Scientist: The target is a MarR family winged helix-turn-helix transcriptional regulator from Bacillales: MNPFDKYISTLLNQANTKIHTAVKNKIAPYQLAPEQSLILFVLRLEDGLTQKEIGELLGKDKANIARMAANLEEKGFIRREQDPESRRNLKLYLTPTGSKVYEEAYSVFEEYDALISNRLTPEELKQLKILLLKLMDF

The starting binder is this nanobody: QVQLVETGGGLVQAGGSLRLSCATSGFRLSLFVPGWYRQAPGKERELVASISTDDDTVYADSVKGRFTISRDNAKNTISLEMNSLKPDDTAVYYCNIRFVFGYGRSNWGQGTQVTVSS

This is the structural model for those sequences.
């Protein structure tokens, strides 16, 4: 009766939405949206990136990143410094508070990844990763 | 400017070994998920191996136990060690990078030919 339930894209969207909603609800007490948490994750991997660089990595324009960065800075999770080589670029750094919030957000992602992984055998997980990687390279 | 350059391909007899290398430039490799793909004539490009930012690996079943992906973030290099090569491994091999959170552009090298003779 539902003609869309046979489409792979519909199933992928439903699975993603379910995970995203669960994570969003769990990190809300830390005053983070999932997209804002991606900025913290990027900075944990490589501190001192410019807003432009983060926008390129996340596929978002510089204005969008600047708005999210200002919000994170207001909350004390990051600090922004002028790039010594370009006065128009801001470099972003995690604060000690931001690093702590990153660890809490990361723990939530790990918890939800484990819930998904425990539904599948190791073989199924390996095959699912291969299939998802194939779908992302078109 | 982001660039990926594959080297190390060639002709090898079945049972032999090759090591492919991918030199990367114009980005910080530590932020990306590298992979090796291959495309045989008349076939679609297929995943061979991928390595996560924390060095967890994924391999296609057809190469498991024979191929090893690695990366060196300091040298901006991605490698594929290929052992016990079979004629079915004959293909153009491509390195690829993808941002760990999936929003940025996927980048591909020019490819290197591997030919395995019986």
């Amino acid at each position: 009766m539902n003609p869309f339930d046979k489409y792979i894209s519909t199933l992928l969207n439903q699975a993603n939405t379910k995970i995203h909603t669960a994570v969003k609800n769990k990190i809300a007490p830390y005053q983070l949206a999932p997209e804002q948490s991606l900025i913290l994750f990027v900075l944990r991997l490589e501190d001192g990136l410019t807003q432009k660089e983060i926008g390129e990595l996340l596929g978002k324009d510089k204005a969008n990143i600047a708005r999210m960065a200002a919000n994170l800075e207001e909350k004390g999770f990051i600090r922004r410094e002028q790039d010594p080589e370009s006065r128009r670029n801001l470099k972003l750094y995690l604060t000690p508070t931001g690093s702590k919030v990153y660890e809490e957000a990361y723990s939530v992602f790990e918890e939800y990844d484990a819930l998904i992984s425990n539904r599948l055998t190791p073989e199924e997980l390996k095959q699912l990763k291969i299939l998802l990687l194939k779908l992302m390279d078109f | 400017q982001v660039q990926l350059v594959e080297t190390g391909g060639g002709l090898v007899q079945a049972g032999g070994s090759l090591r492919l290398s991918c030199a990367t430039s114009g980005f910080r490799l530590s932020l990306f998920v590298p992979g090796w793909y291959r495309q045989a004539p008349g076939k679609e490009r297929e995943l061979v191996a991928s390595i996560s930012t924390d060095d967890d690996t994924v391999y296609a079943d057809s190469v498991k136990g024979r191929f090893t992906i690695s990366r060196d973030n300091a040298k901006n290099t991605i490698s594929l060690e290929m052992n016990s090569l079979k004629p079915d491994d004959t293909a153009v091999y491509y390195c690829n990078i993808r941002f760990v959170f999936g929003y940025g552009r996927s980048n591909w090298g020019q490819g290197t030919q591997v030919t395995v003779s019986s």

How does it sit?

Colleague: Every structure and binding effect here is a model prediction, not an experimental finding. Numbering is sequential along each chain. In the binder's CDR3, Phe99 and Phe101 cover a hydrophobic patch of target Leu38, Phe41, Val42, Leu57 and Leu58. In CDR1, Leu31 and Phe32 meet target Leu57, and Arg28 forms a salt bridge with target Glu46. Val58 in CDR2 rests against target Lys129 and Ile130, while the framework reaches target Leu133 and Asp137.

Scientist: What do Arg98Leu and Phe99Tyr do to the binder's affinity?

Colleague: They lower predicted affinity. These CDR3 positions originally contact target Met136 and the hydrophobic patch, respectively. The variant cannot be placed reliably, so its contacts offer no explanation, and the starting design stays.

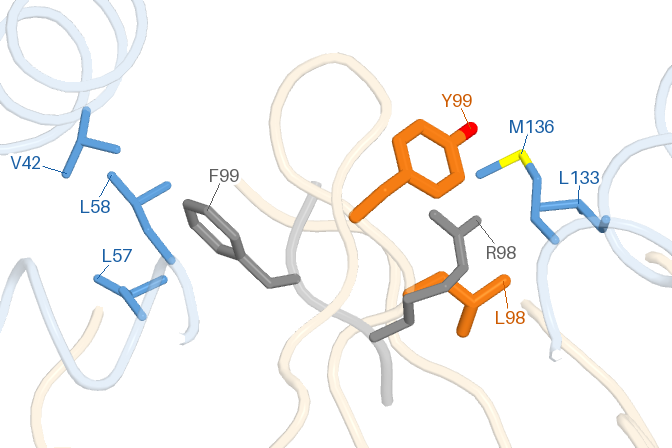
Arg98Leu and Phe99Tyr, with old side chains gray, new ones orange, and target Val42, Leu57, Leu58 and Met136 blue. These views use one predicted model apiece and draw its polar contacts as dashes; the description keeps to bonds found in a majority of the models.

Scientist: Tell me plainly whether Arg28Lys with Tyr103Asn helps or harms binding.

Colleague: The pair is predicted to help, and both carry forward in the best design so far. Lys28 gives up the salt bridge to target Glu46. In CDR3, Asn103 makes a backbone-to-backbone hydrogen bond with target Leu58, which tyrosine only grazes, and framework Arg45 gains a salt bridge to target Asp137. CDR3 may settle better, but neither mutation can be credited alone.

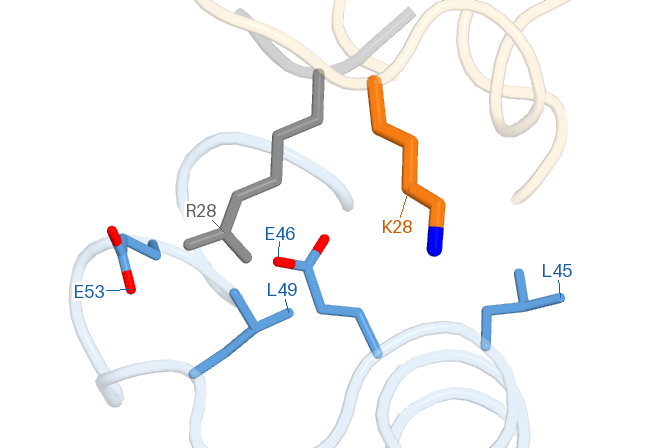
Arg28Lys beside target Leu45, Glu46, Leu49 and Glu53.

Scientist: Is Leu31Thr with Gly102Asn an improvement over the best design so far?

Colleague: No, it's a large predicted step backward. Binder Leu31 lies against target Leu45, and Gly102 in CDR3 skims target Leu38 and Leu58. Polar replacements may suit those leucines poorly, though there is no dependable pose to confirm it.

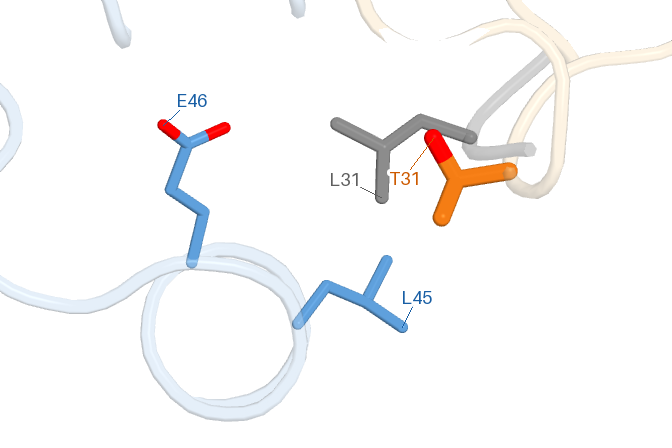
Leu31Thr, laid onto the earlier design's pose, near target Leu45 and Glu46.

Scientist: Is binding impaired by Lys28Tyr with Gly102Tyr?

Colleague: Yes, predicted binding is impaired. Both original residues touch the target only lightly, whereas Tyr28 lies against target Glu46 and Leu49, and Tyr102 meets target Leu38 and Leu58 and hydrogen-bonds to Lys60. The added contacts don't explain the loss.

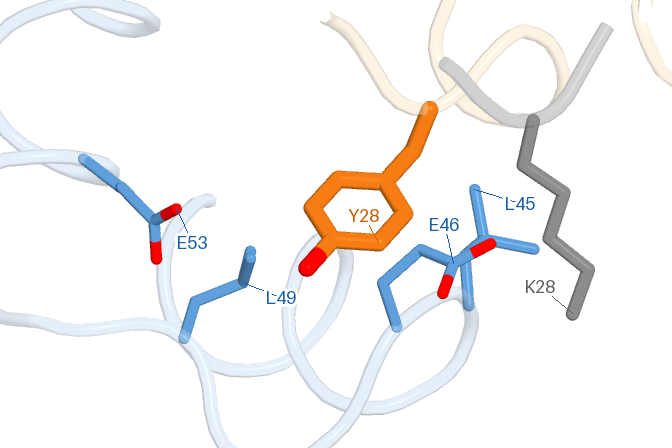
Lys28Tyr beside target Leu45, Glu46, Leu49 and Glu53.

Scientist: True or false: Asn103Tyr with Arg105Gly would impair recognition of the target.

Colleague: True, according to the prediction. The two CDR3 positions lose their backbone hydrogen bonds to target Leu58 and Leu57, respectively. Side chains influence backbone shape, so restoring tyrosine and adding a flexible glycine may loosen this pairing.

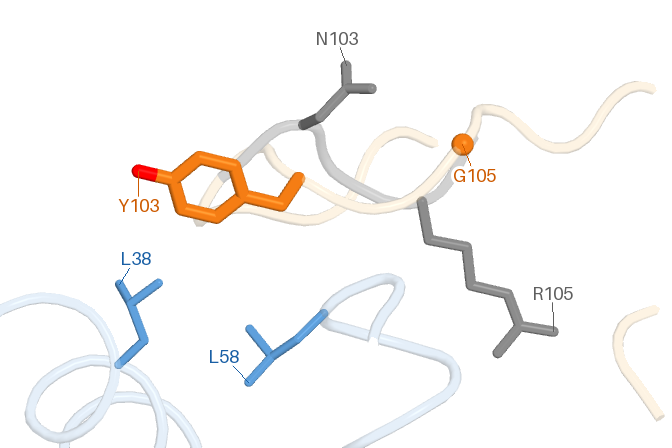
Asn103Tyr and Arg105Gly, with the old binder laid onto the new pose, and target Leu38 and Leu58.

Scientist: What do Phe99Met and Arg105Met do to affinity?

Colleague: They lower it in the model. Met105 keeps the backbone bond to target Leu57 and adds one to Glu56. Met99 still reaches target Leu57 but loses Val42, suggesting that a flexible chain fills this patch less well than a flat ring.

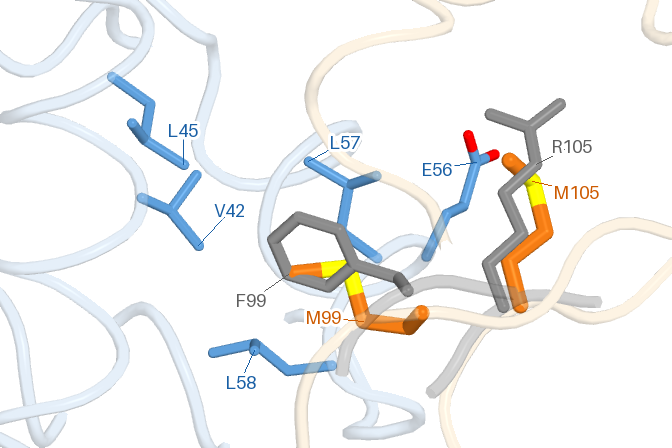
Phe99Met and Arg105Met with target Val42, Glu56, Leu57 and Leu58.

Scientist: Does Arg98Leu with Arg105Tyr help or harm binding?

Colleague: It harms predicted binding badly. Before the change, Arg98 brushes target Leu133 and Met136, and Arg105 bonds to the backbone of target Leu57. Afterward no trustworthy arrangement emerges, leaving the cause open.

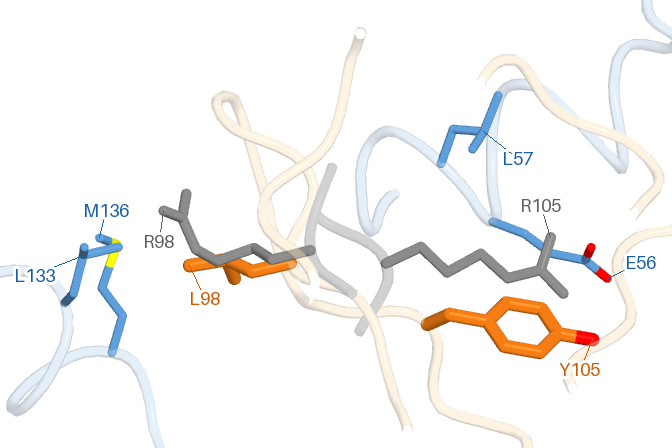
Arg98Leu and Arg105Tyr with target Glu56, Leu57, Leu133 and Met136.

Scientist: Does Phe101Tyr with Gly102Pro improve on the best design so far?

Colleague: No, it's a computed step backward. Tyr101 keeps phenylalanine's contacts with target Leu38 and Phe41, and binder Val100 also reaches Phe41. Pro102 loses glycine's light touch on target Leu38 and Leu58. Proline may constrain the loop, or the hydroxyl may suit the oily surface poorly.

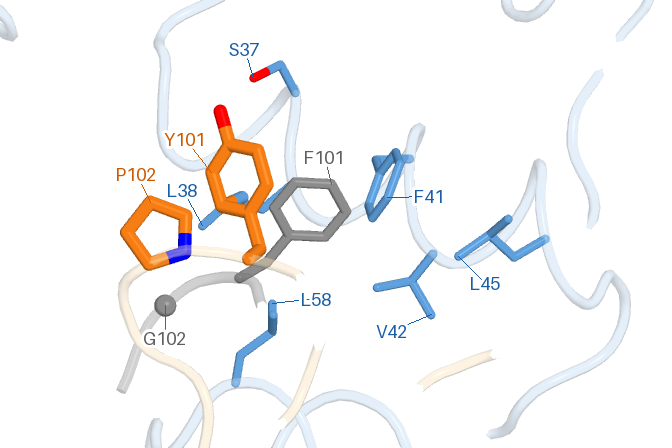
Phe101Tyr and Gly102Pro with target Leu38, Phe41, Val42 and Leu58.

Scientist: Is binding impaired by Phe32Ser with Val58Ser?

Colleague: Yes, it is expected to be. Position 32 lets go of target Leu57, and position 58 of target Lys129 and Ile130. The binder shifts, with its Phe101 spreading across the patch while Phe99 loses target Val42. Serine is probably too small and polar to replace the lost packing.

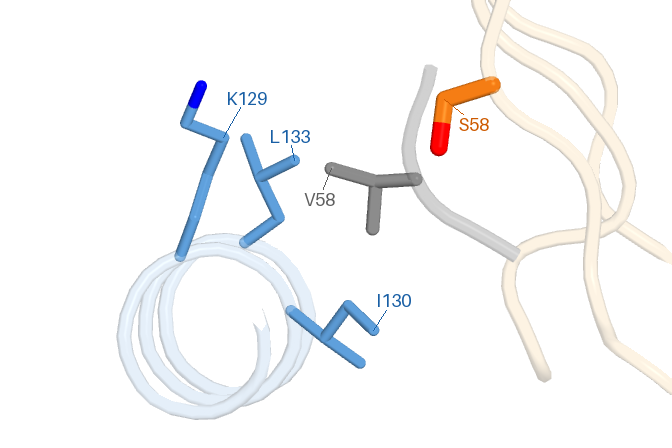
Val58Ser beside target Lys129, Ile130 and Leu133.

Scientist: True or false: Phe101Tyr with Gly104Arg would impair recognition.

Colleague: True, and the predicted loss is large. Phe101 ordinarily sits on target Leu38 and Phe41, while Gly104 skims target Leu57 and Leu58. Arginine might disturb the backbone bonds on either side of it in CDR3, but the variant's placement is too uncertain to tell.

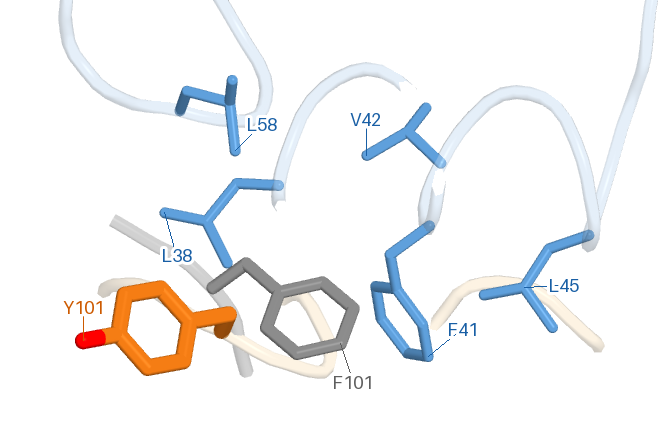
Phe101Tyr with target Leu38, Phe41, Val42, Leu45 and Leu58.

Scientist: What do Phe101Leu and Gly104Lys do to affinity?

Colleague: They lower modelled affinity. Leu101 retains target Leu38 and Phe41, while position 104 trades faint contact with target Leu57 and Leu58 for faint contact with Glu56. The pose moves, and binder Arg105 gains a salt bridge to target Asp137. Losing either the ring or the glycine may worsen the loop's fit.

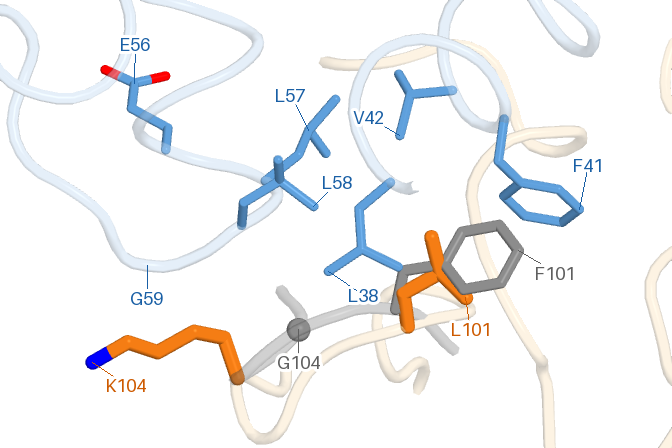
Phe101Leu and Gly104Lys with target Leu38, Phe41, Glu56 and Leu57.

Scientist: Tell me whether Arg98Lys with Phe99Tyr helps or harms binding.

Colleague: It harms predicted binding. Lys98 sits more firmly on target Met136 than arginine does and forms a salt bridge to Asp137, but binder Arg45 loses its own bridge there. Tyr99 keeps target Leu57 and swaps Val42 for Glu56, perhaps because its hydroxyl disfavors the hydrophobic patch.

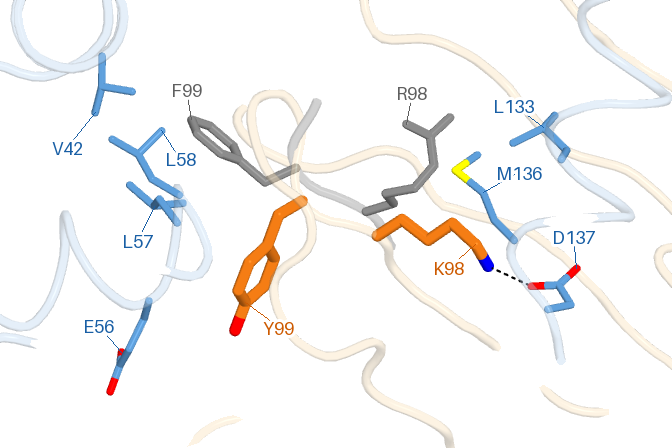
Arg98Lys and Phe99Tyr with target Val42, Glu56, Leu57, Met136 and Asp137.

Scientist: Is Phe99Tyr with Arg105Glu an improvement over the best design so far?

Colleague: No, it's a predicted step backward. Tyr99 again loses target Val42, although binder Phe101 picks it up. Glu105 loses the backbone bond to target Leu57, possibly because nearby target Glu56 repels it.

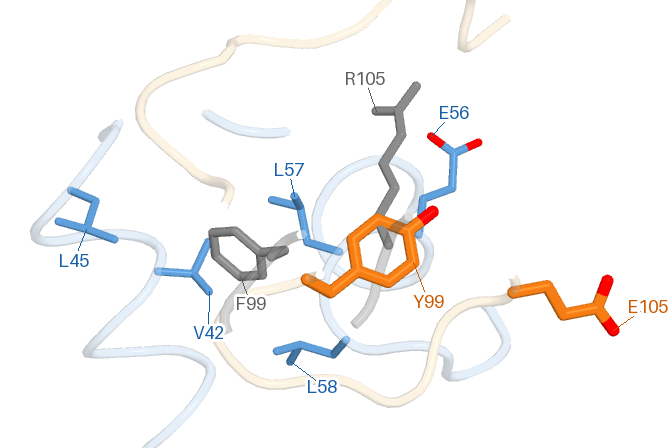
Phe99Tyr and Arg105Glu with target Val42, Glu56, Leu57 and Leu58.

Scientist: Is binding impaired by Arg98Leu with Phe101Met?

Colleague: Yes, in the model. Leu98 settles against target Met136, and Met101 keeps target Leu38 but exchanges Phe41 for Phe109. The binder repositions, gaining contacts through its N-terminus and CDR1 while its Arg45 leaves target Asp137 and its Phe99 leaves target Leu57. Those losses may outweigh the gains.

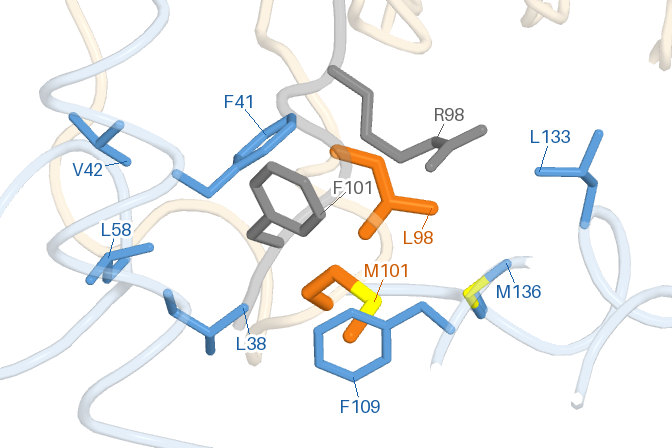
Arg98Leu and Phe101Met with target Leu38, Phe41, Phe109 and Met136.

Scientist: True or false: Val58Ile with Arg105Leu would impair recognition.

Colleague: False; predicted recognition improves greatly, and both mutations carry forward. Ile58 keeps valine's contacts with target Lys129 and Ile130 using a larger side chain. Leu105 preserves the backbone bond to target Leu57 and now also nestles against that residue. Binder Phe27 gains target Glu53 and Glu56, and Gln1 adds a backbone hydrogen bond to the latter. Extra hydrophobic burial plausibly helps, though the mutations' shares can't be separated.

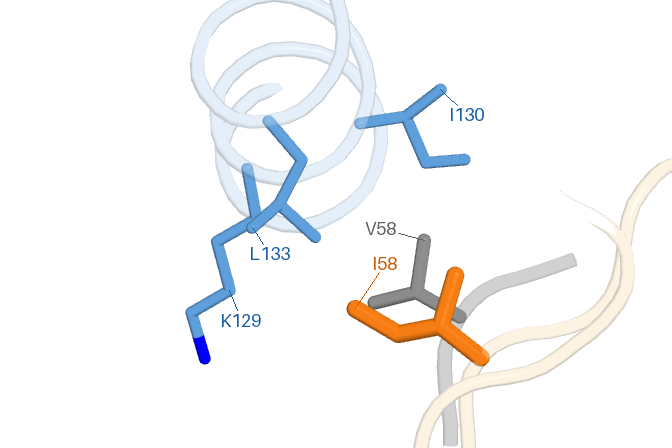
Val58Ile beside target Lys129, Ile130 and Leu133.

Scientist: What do Phe99Leu and Gly102Val do to affinity?

Colleague: They sharply lower predicted affinity. In the best design so far, Phe99 spans target Val42, Leu45, Leu57 and Leu58, and Gly102 grazes target Leu38 and Leu58. Leucine may underfill the patch, or branched valine may strain the loop, but no reliable pose shows either.

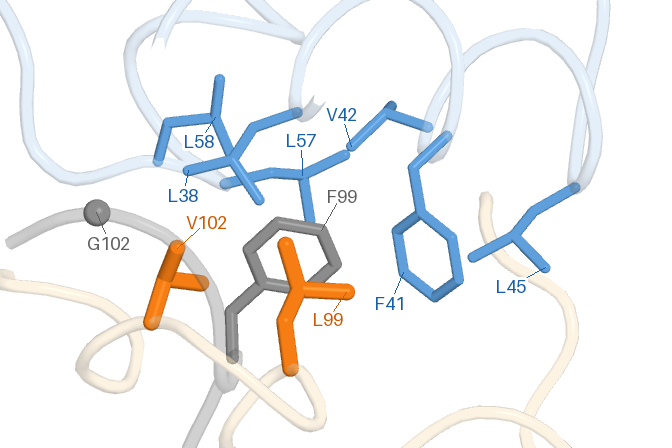
Phe99Leu and Gly102Val with target Leu38, Val42, Leu45, Leu57 and Leu58.

Scientist: Which design is best overall?

Colleague: The one carrying Arg28Lys, Val58Ile, Tyr103Asn and Arg105Leu. It is predicted to bind far better than the start, with moderate confidence in its interface: QVQLVETGGGLVQAGGSLRLSCATSGFKLSLFVPGWYRQAPGKERELVASISTDDDTIYADSVKGRFTISRDNAKNTISLEMNSLKPDDTAVYYCNIRFVFGNGLSNWGQGTQVTVSS

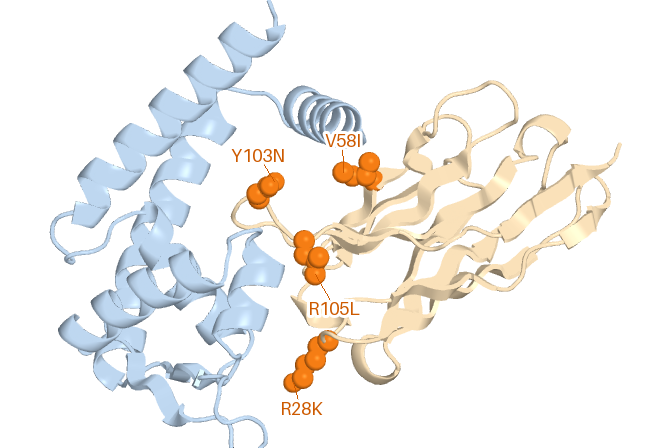
The final complex, with the target pale blue, the binder pale orange and side chains that differ from the start as orange spheres.

Scientist: So what does this target want from a binder?

Colleague: Because the mutations come in pairs, preferences at single positions are inferences. The predictions favor phenylalanines at binder positions 99 and 101 over the target's hydrophobic patch, with Asn103 and Leu105 bonding to the backbone of target Leu58 and Leu57. They also favor hydrophobic support from binder Leu31, Phe32 and Ile58, and a salt bridge from framework Arg45 to target Asp137.

They disfavor designs that replace either CDR3 phenylalanine, even with tyrosine, give up the glycines at 102 and 104, or put small polar residues at 31, 32 or 58. Designs replacing binder Arg98 also fare worse, despite its slight contact. Extra contacts alone are no guide: the predictions favor added hydrophobic packing that keeps the two rings and the backbone pairing in place.